# Recognition around a tryptophan in an NfeD family protein

A tryptophan on a β-strand lay at the heart of this binding site, flanked by hydrophobic loop residues and arginines. The target was an NfeD family protein from Cyanophyceae, and its partner was a 63-residue minibinder with four strands and a helix. All structures and binding outcomes described here were predicted by computation, and none was measured.

Target sequence: MDLFLPDRPEIFSTPTQGKVDQTITQNRPGRVECFGTCWAAQLYPTDCITAIFPGQLVKVIGRKGITLLVVPSNYRMDELEDLIESISICDRQDISC

Starting binder: DLIKKSIEIEGYRFEYLVDEDGSVVLAMQIDKNGKEHPLYPYLDDKITPEELIKHIKILIKLQ

Backbone model:
Amino acid sequence: MDLFLPDRPEIFSTPTQGKVDQTITQNRPGRVECFGTCWAAQLYPTDCITAIFPGQLVKVIGRKGITLLVVPSNYRMDELEDLIESISICDRQDISC
Amino acid sequence: DLIKKSIEIEGYRFEYLVDEDGSVVLAMQIDKNGKEHPLYPYLDDKITPEELIKHIKILIKLQ
């Protein structure tokens, strides 16, 4: 029923490493190699990142539809946990939003 | 000239449109109420139905 909710991102319980194949910017999805294949991928919103270039590594933190959501691999783990927790509280935990 | 296809994967229903080149131009999930949910517009390149199905199967397993 809610496998692919296009207006709501789903955050994976464990981020996976991916490798950029096509440049990803805040305004334009790119492509990432992950899970043994290539995907459309978009940056999860951050205030410091403008682009990730081919060959660079990313953390695949979730998905929206069949598009992967990514952050740079050097994204700080404490910032990532705060970001994921904030999304989970708002969207997922008790459907209170 | 677009051809509409339907498929069920692991109990989930999907529809997609294929162009003359065999590429997917639009895809959506059909929920149990019959409402269409776009899987999103592809922005950069076209994918084949086989690639679409592969991605869907992977995402279902990650759930």
């Amino acid at each position: 029923m809610d496998l692919f909710l296009p207006d709501r991102p789903e955050i994976f319980s464990t981020p996976t490493q991916g490798k950029v194949d096509q440049t990803i910017t805040q305004n334009r999805p790119g492509r990432v190699e992950c899970f043994g294949t290539c995907w459309a991928a978009q940056l999860y919103p951050t205030d410091c990142i403008t682009a990730i270039f081919p060959g660079q590594l990313v953390k695949v933190i979730g998905r929206k539809g069949i598009t992967l959501l990514v952050v740079p691999s050097n994204y700080r783990m404490d910032e990532l946990e705060d970001l994921i927790e904030s999304i989970s509280i708002c969207d997922r935990q008790d459907i209170s939003c | 000239d677009l051809i509409k296809k339907s498929i069920e994967i692991e109990g989930y229903r999907f529809e997609y449109l294929v162009d003359e080149d065999g590429s997917v131009v639009l895809a959506m999930q059909i929920d149990k109420n019959g409402k269409e949910h776009p899987l999103y517009p592809y922005l950069d390149d076209k994918i084949t139905p086989e690639e679409l199905i592969k991605h869907i199967k992977i995402l279902i397993k990650l759930q």

Initially, the binder's helix laid H55, I58 and L59 against that tryptophan, W39. Its fourth strand met target I66, and the following loop reached target P29 and R31. Each round made two swaps in the parent, the best binder so far.

## The surface around target W39 and I66

Round 1 made L39I and H55N, and predicted affinity increased. On the binder's fourth strand, I39 kept the packing against target I66 and added a backbone hydrogen bond to it, perhaps because β-branched residues favor extended strands. On the helix, N55 matched histidine's hydrogen bond to the target C38 backbone and its contact with W39. Although binder D45 lost its salt bridge to target R31, both swaps were carried forward.

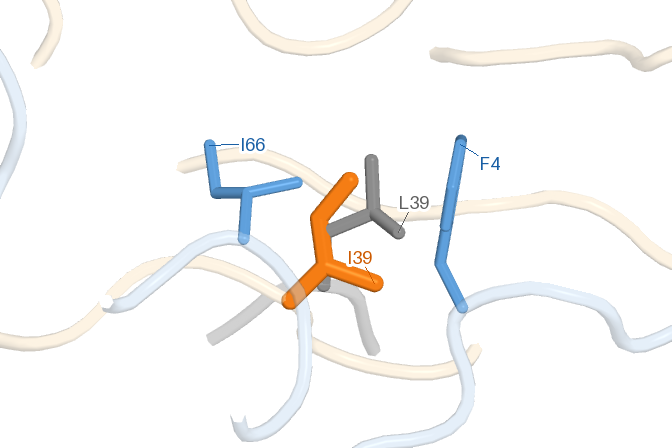
L39I near target F4 and I66, with the old side chain gray, the new one orange and target residues blue. Only one of the repeated predictions is pictured each time, with dashes for its possible hydrogen bonds; the text goes by what most predictions agree on, which may be fewer bonds.

With Y12Q and L59V, round 2 came out far behind in the prediction. In the parent, Y12 on the second strand had touched target M1, while helical L59 had rested on target W39, R63 and I66. The variant could not be placed reliably on the target. Both swaps removed nonpolar surface, but neither could be blamed alone.

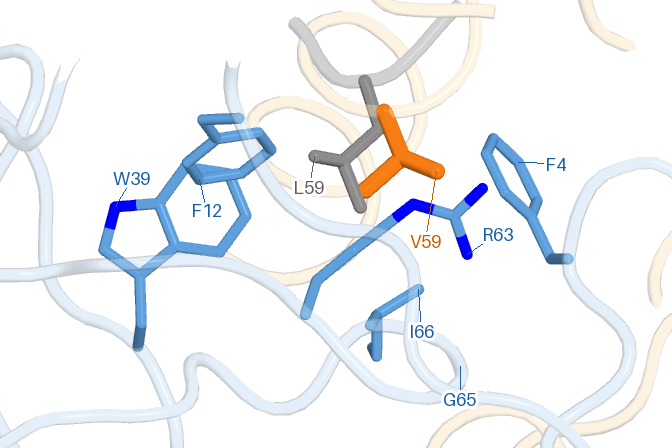
L59V overlaid on the parent's pose, near target W39, R63 and I66.

Round 3, Y40F and K46P, was predicted to bind far worse. Binder Y40 had packed against target I66, and K46 had grazed target R31. No dependable complex emerged, so a cost from losing the strand's hydroxyl or stiffening the loop remained conjecture.

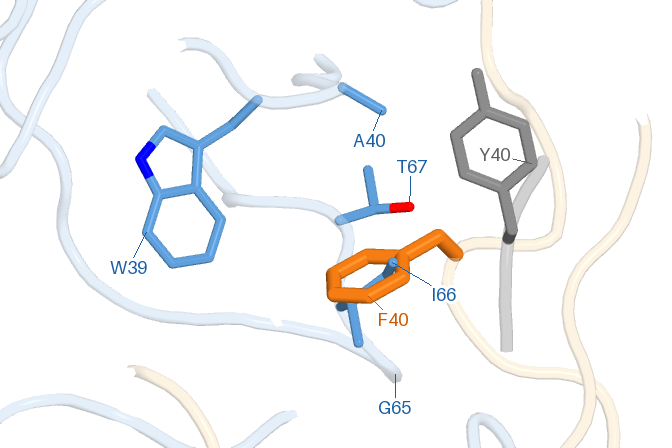
Y40F overlaid on the parent's pose, near target A40, I66 and T67.

## The rim and the helix face

P38F and L43V left predicted affinity about level in round 4, and neither was kept. The new phenylalanine on the fourth strand only brushed target L5 and D7, while the shorter loop residue V43 loosened the contact with target P29. Elsewhere, contacts moved from target M1 to L5, possibly an even trade.

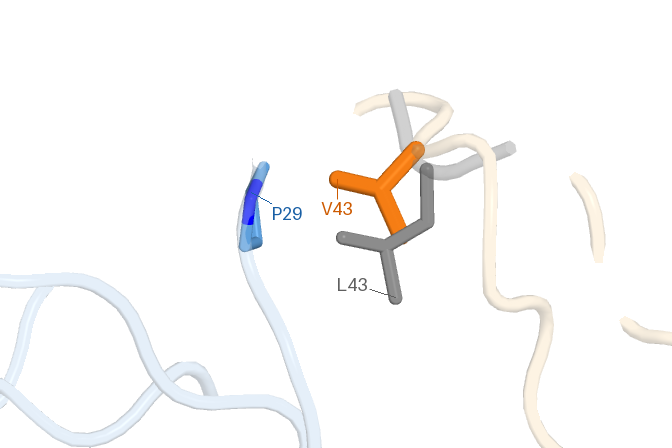
L43V beside target P29, with the parent overlaid on the new pose.

Round 5 combined F14Y and I56P, with a strongly negative predicted effect. Binder F14 had lacked a steady partner, and I56 had only skimmed target I66, yet the variant found no convincing placement. Proline lacks the amide hydrogen that a helix needs, so damage to the binder's fold was plausible.

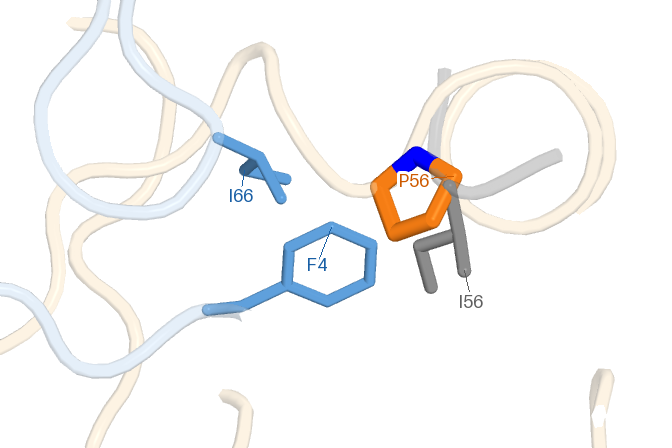
I56P overlaid on the parent's pose, near target F4 and I66.

Predicted affinity fell sharply with Q29A and N55R in round 6. The parent's Q29, on the third strand, and N55 had hydrogen-bonded to the target backbone at M1 and C38, respectively. Alanine's side chain cannot form such a bond, and arginine may have been too long for the space beside target W39, though the modelled complex was too uncertain to tell.

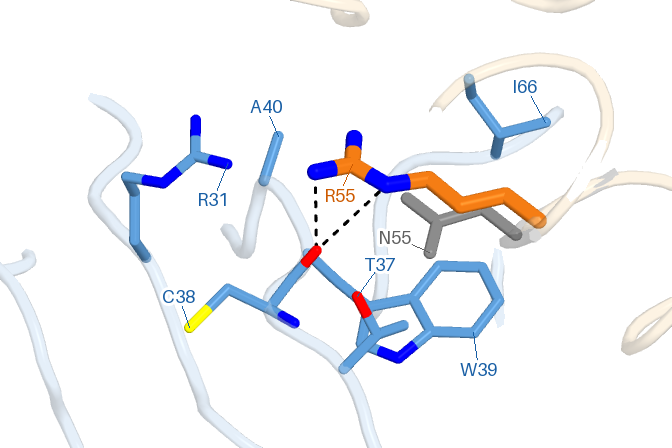
N55R near target T37, C38 and W39.

Round 7 tried F14L and Q63R and came out behind in the prediction. Binder L14 gained packing against target F4, and the terminal residue, formerly grazing target E10 and R63, settled on target L3. Meanwhile, binder I39 lost its packing on target I66. These mixed changes did not clearly explain the decline.

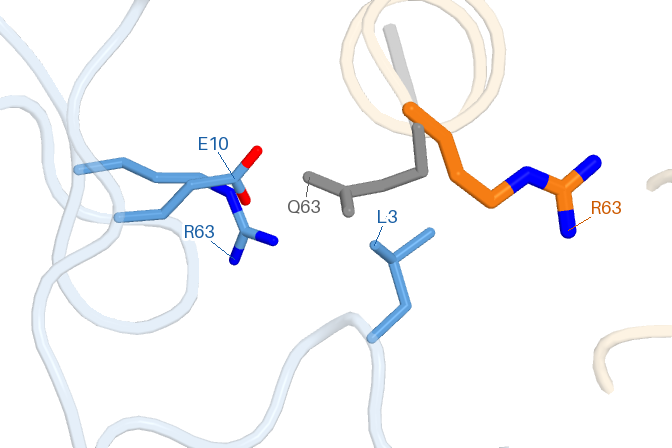
Q63R near target L3, E10 and R63.

In round 8, P41K and L62V had a neutral predicted effect, and the parent stood. Binder position 41 had no steady partner before or after. Shortening L62 gave up packing against target F12 and F35, suggesting that this contact was dispensable or was offset by gains at target F4 and L5.

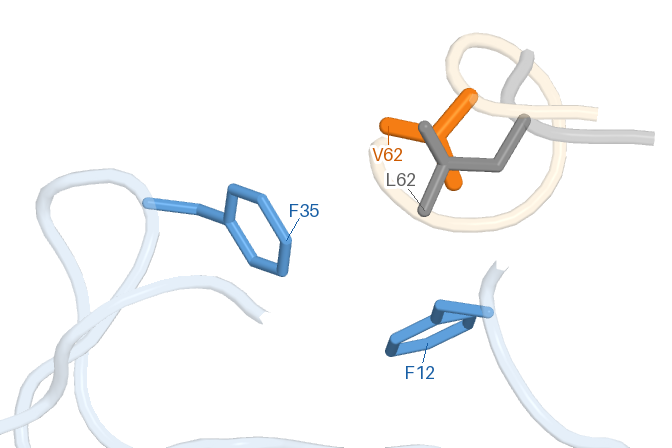
L62V near target F12 and F35.

## The patch around target R31

Round 9 introduced P41N and D45L, and the design was predicted to bind better. Binder N41, like the proline, made no steady contact. In the loop, D45 had only grazed target Q22 and R31, whereas leucine packed against target P29, G30, R31 and A40. Despite its arginine, this patch apparently suited a nonpolar partner, since proline, alanine and arginine's own stem all offer hydrocarbon surface. The swaps were not tested separately, and both entered the parent.

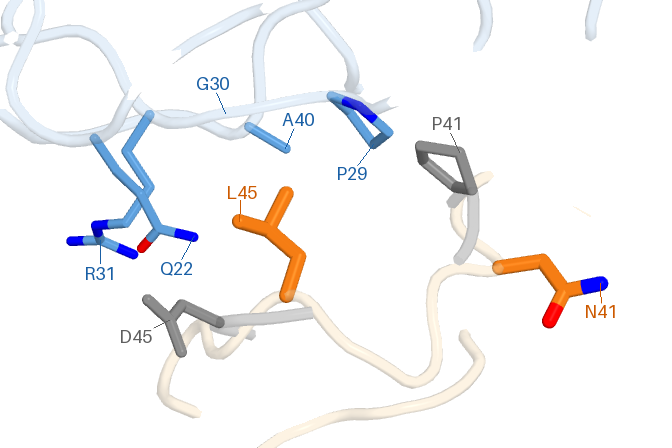
D45L and P41N with target P29, G30, R31 and A40, the parent overlaid on the new pose.

E51P and Q63Y put round 10 far behind in the prediction. Binder E51 lost its salt bridge to target R31, and position 63 exchanged packing on target F4 for glancing contact with target E10 and R63. The whole binder shifted, perhaps reflecting the missing charge pair or a helix disturbed by proline.

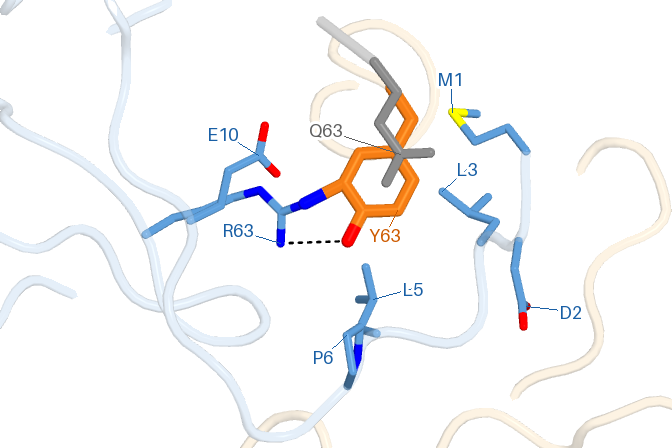
Q63Y near target L3, E10 and R63.

For Y42T and L52K in round 11, the predicted effect was strongly negative. The binder's loop residue Y42 had packed against target P29 and T67 and hydrogen-bonded to target Q42, while helical L52 had scarcely reached target I66. The variant had no trustworthy placement. Threonine may have lacked the reach, or lysine may have unsettled the binder's own packing.

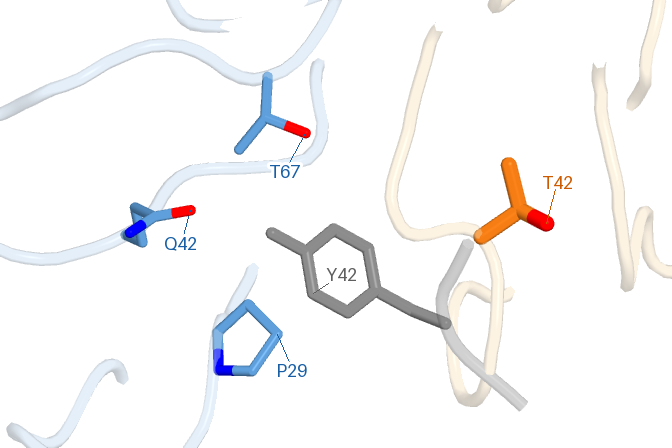
Y42T overlaid on the parent's pose, near target P29, Q42 and T67.

## Target T37 and the amino terminus

Round 12, K32R and K54M, tied with the parent in the prediction and was set aside. The binder's loop position 32 eased away from target M1. On the helix, methionine lay against target T37 as lysine had, suggesting that this contact needed no charge.

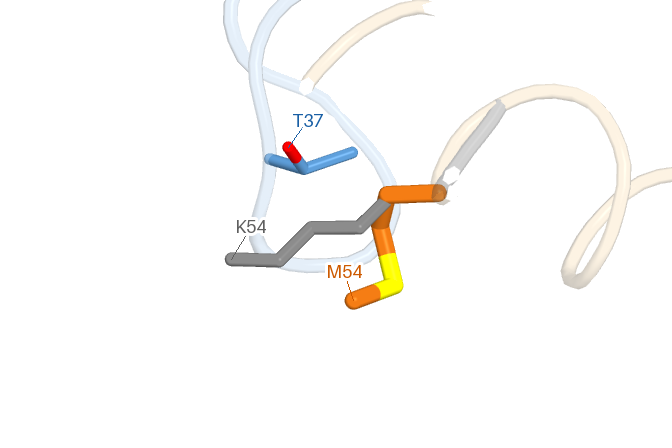
K54M beside target T37.

Y12M and P38W made little predicted difference in round 13 and were not retained. Methionine preserved tyrosine's packing against target F4, so a ring seemed unnecessary there. Tryptophan, for all its bulk, merely skimmed target D7, as proline had.

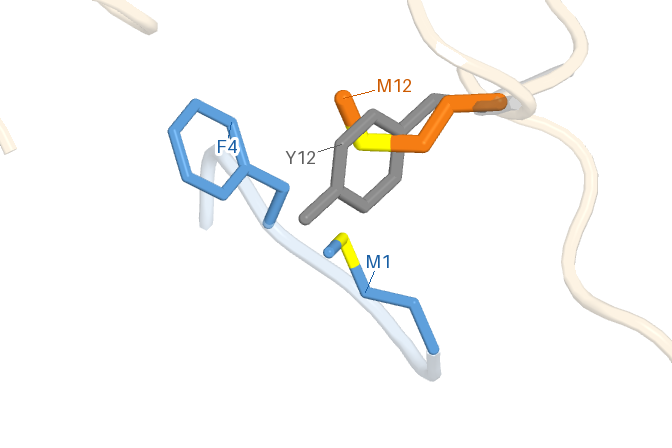
Y12M near target M1 and F4.

## From target R31 to F4

Round 14 made Q29F and I47Y, and predicted affinity decreased steeply. Binder Q29 had rested on target L3 and F4, while I47 in the loop had lightly touched target R31, A40 and I66. Either ring might have crowded the interface, but no reliable complex was available to show it.

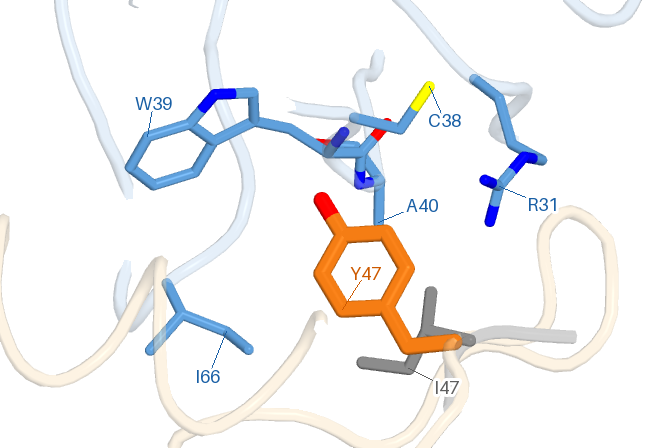
I47Y overlaid on the parent's pose, near target R31, A40 and I66.

With L45M and L59V, round 15 came out ahead in the prediction. Binder M45 covered the same patch as leucine. V59 retained target W39, R63 and I66 but exchanged L5 for L3 and F4, and binder I39 also gained target F4. The smaller valine may have let the target's amino-terminal segment settle differently. Both swaps were kept. Since L59V had also appeared in round 2, that setback probably involved Y12Q or the different parent.

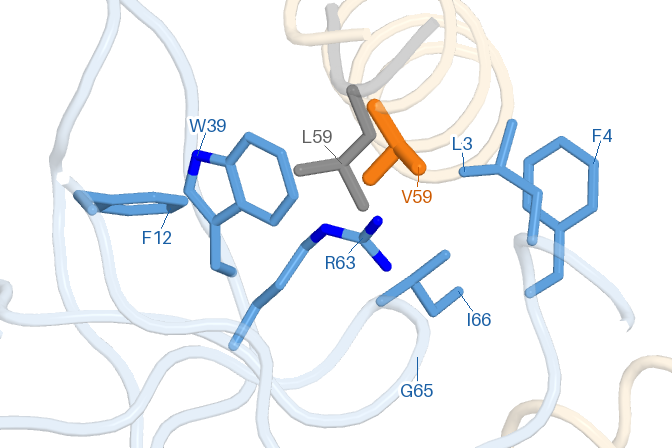
L59V among target L3, F4, W39, R63 and I66.

Round 16 restored two starting residues through N55H and V59L, and was predicted to bind far worse. Histidine kept the contacts with target C38 and W39. Leucine took up target L5 in place of L3, while binder F14 and I39 lost target F4. Smaller residues seemed to suit this helix face, although the two effects could not be separated.

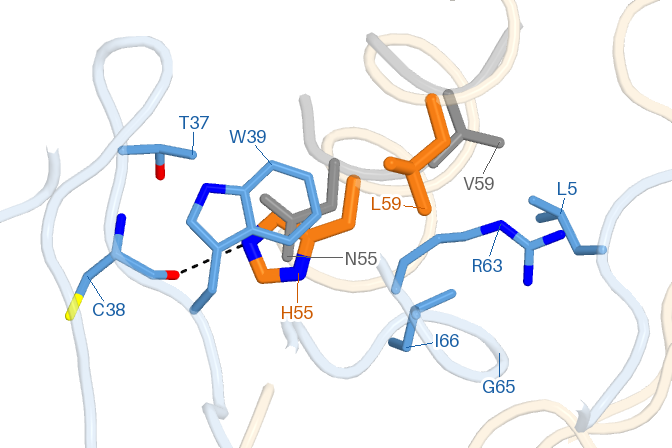
V59L and N55H near target L5, C38, W39 and I66.

## The interface as a whole

The best design came from round 15. It carried L39I, P41N, D45M, H55N and L59V, and was predicted to bind far better than the start, with a confidently modelled interface.

Final binder: DLIKKSIEIEGYRFEYLVDEDGSVVLAMQIDKNGKEHPIYNYLDMKITPEELIKNIKIVIKLQ

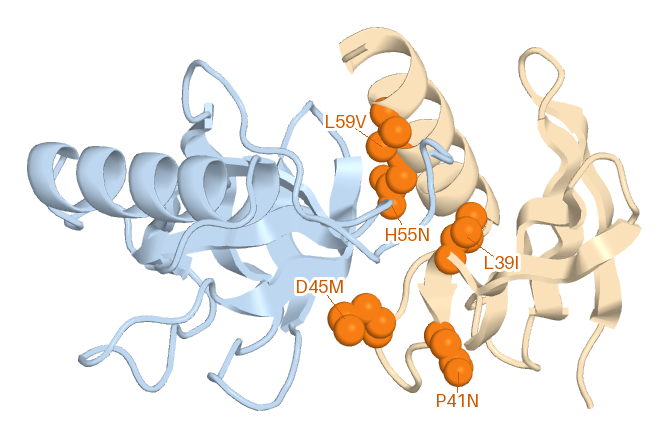
The final complex, with the target pale blue, the binder pale orange and side chains that differ from the start as orange spheres.

The predictions favored a binder helix that covered target W39 with a compact hydrogen-bonding residue at 55, directed at the target C38 backbone, and aliphatic residues at 58 and 59, with valine at 59 in the best combination. Nonpolar binder side chains, including F14, I39, I56 and I60, gathered around target F4. Binder Y40 covered target I66, and binder Y42 joined packing on target P29 with a hydrogen bond to T67. Around target R31, the favored arrangement paired leucine or methionine at binder position 45 with a salt bridge from binder E51.

Extra bulk at binder position 38 brought no predicted gain. With the caution that every swap had a companion, the predictions argued against prolines at binder positions 46, 51 and 56, larger residues at 47 and 55, and replacing Q29, Y40 or Y42.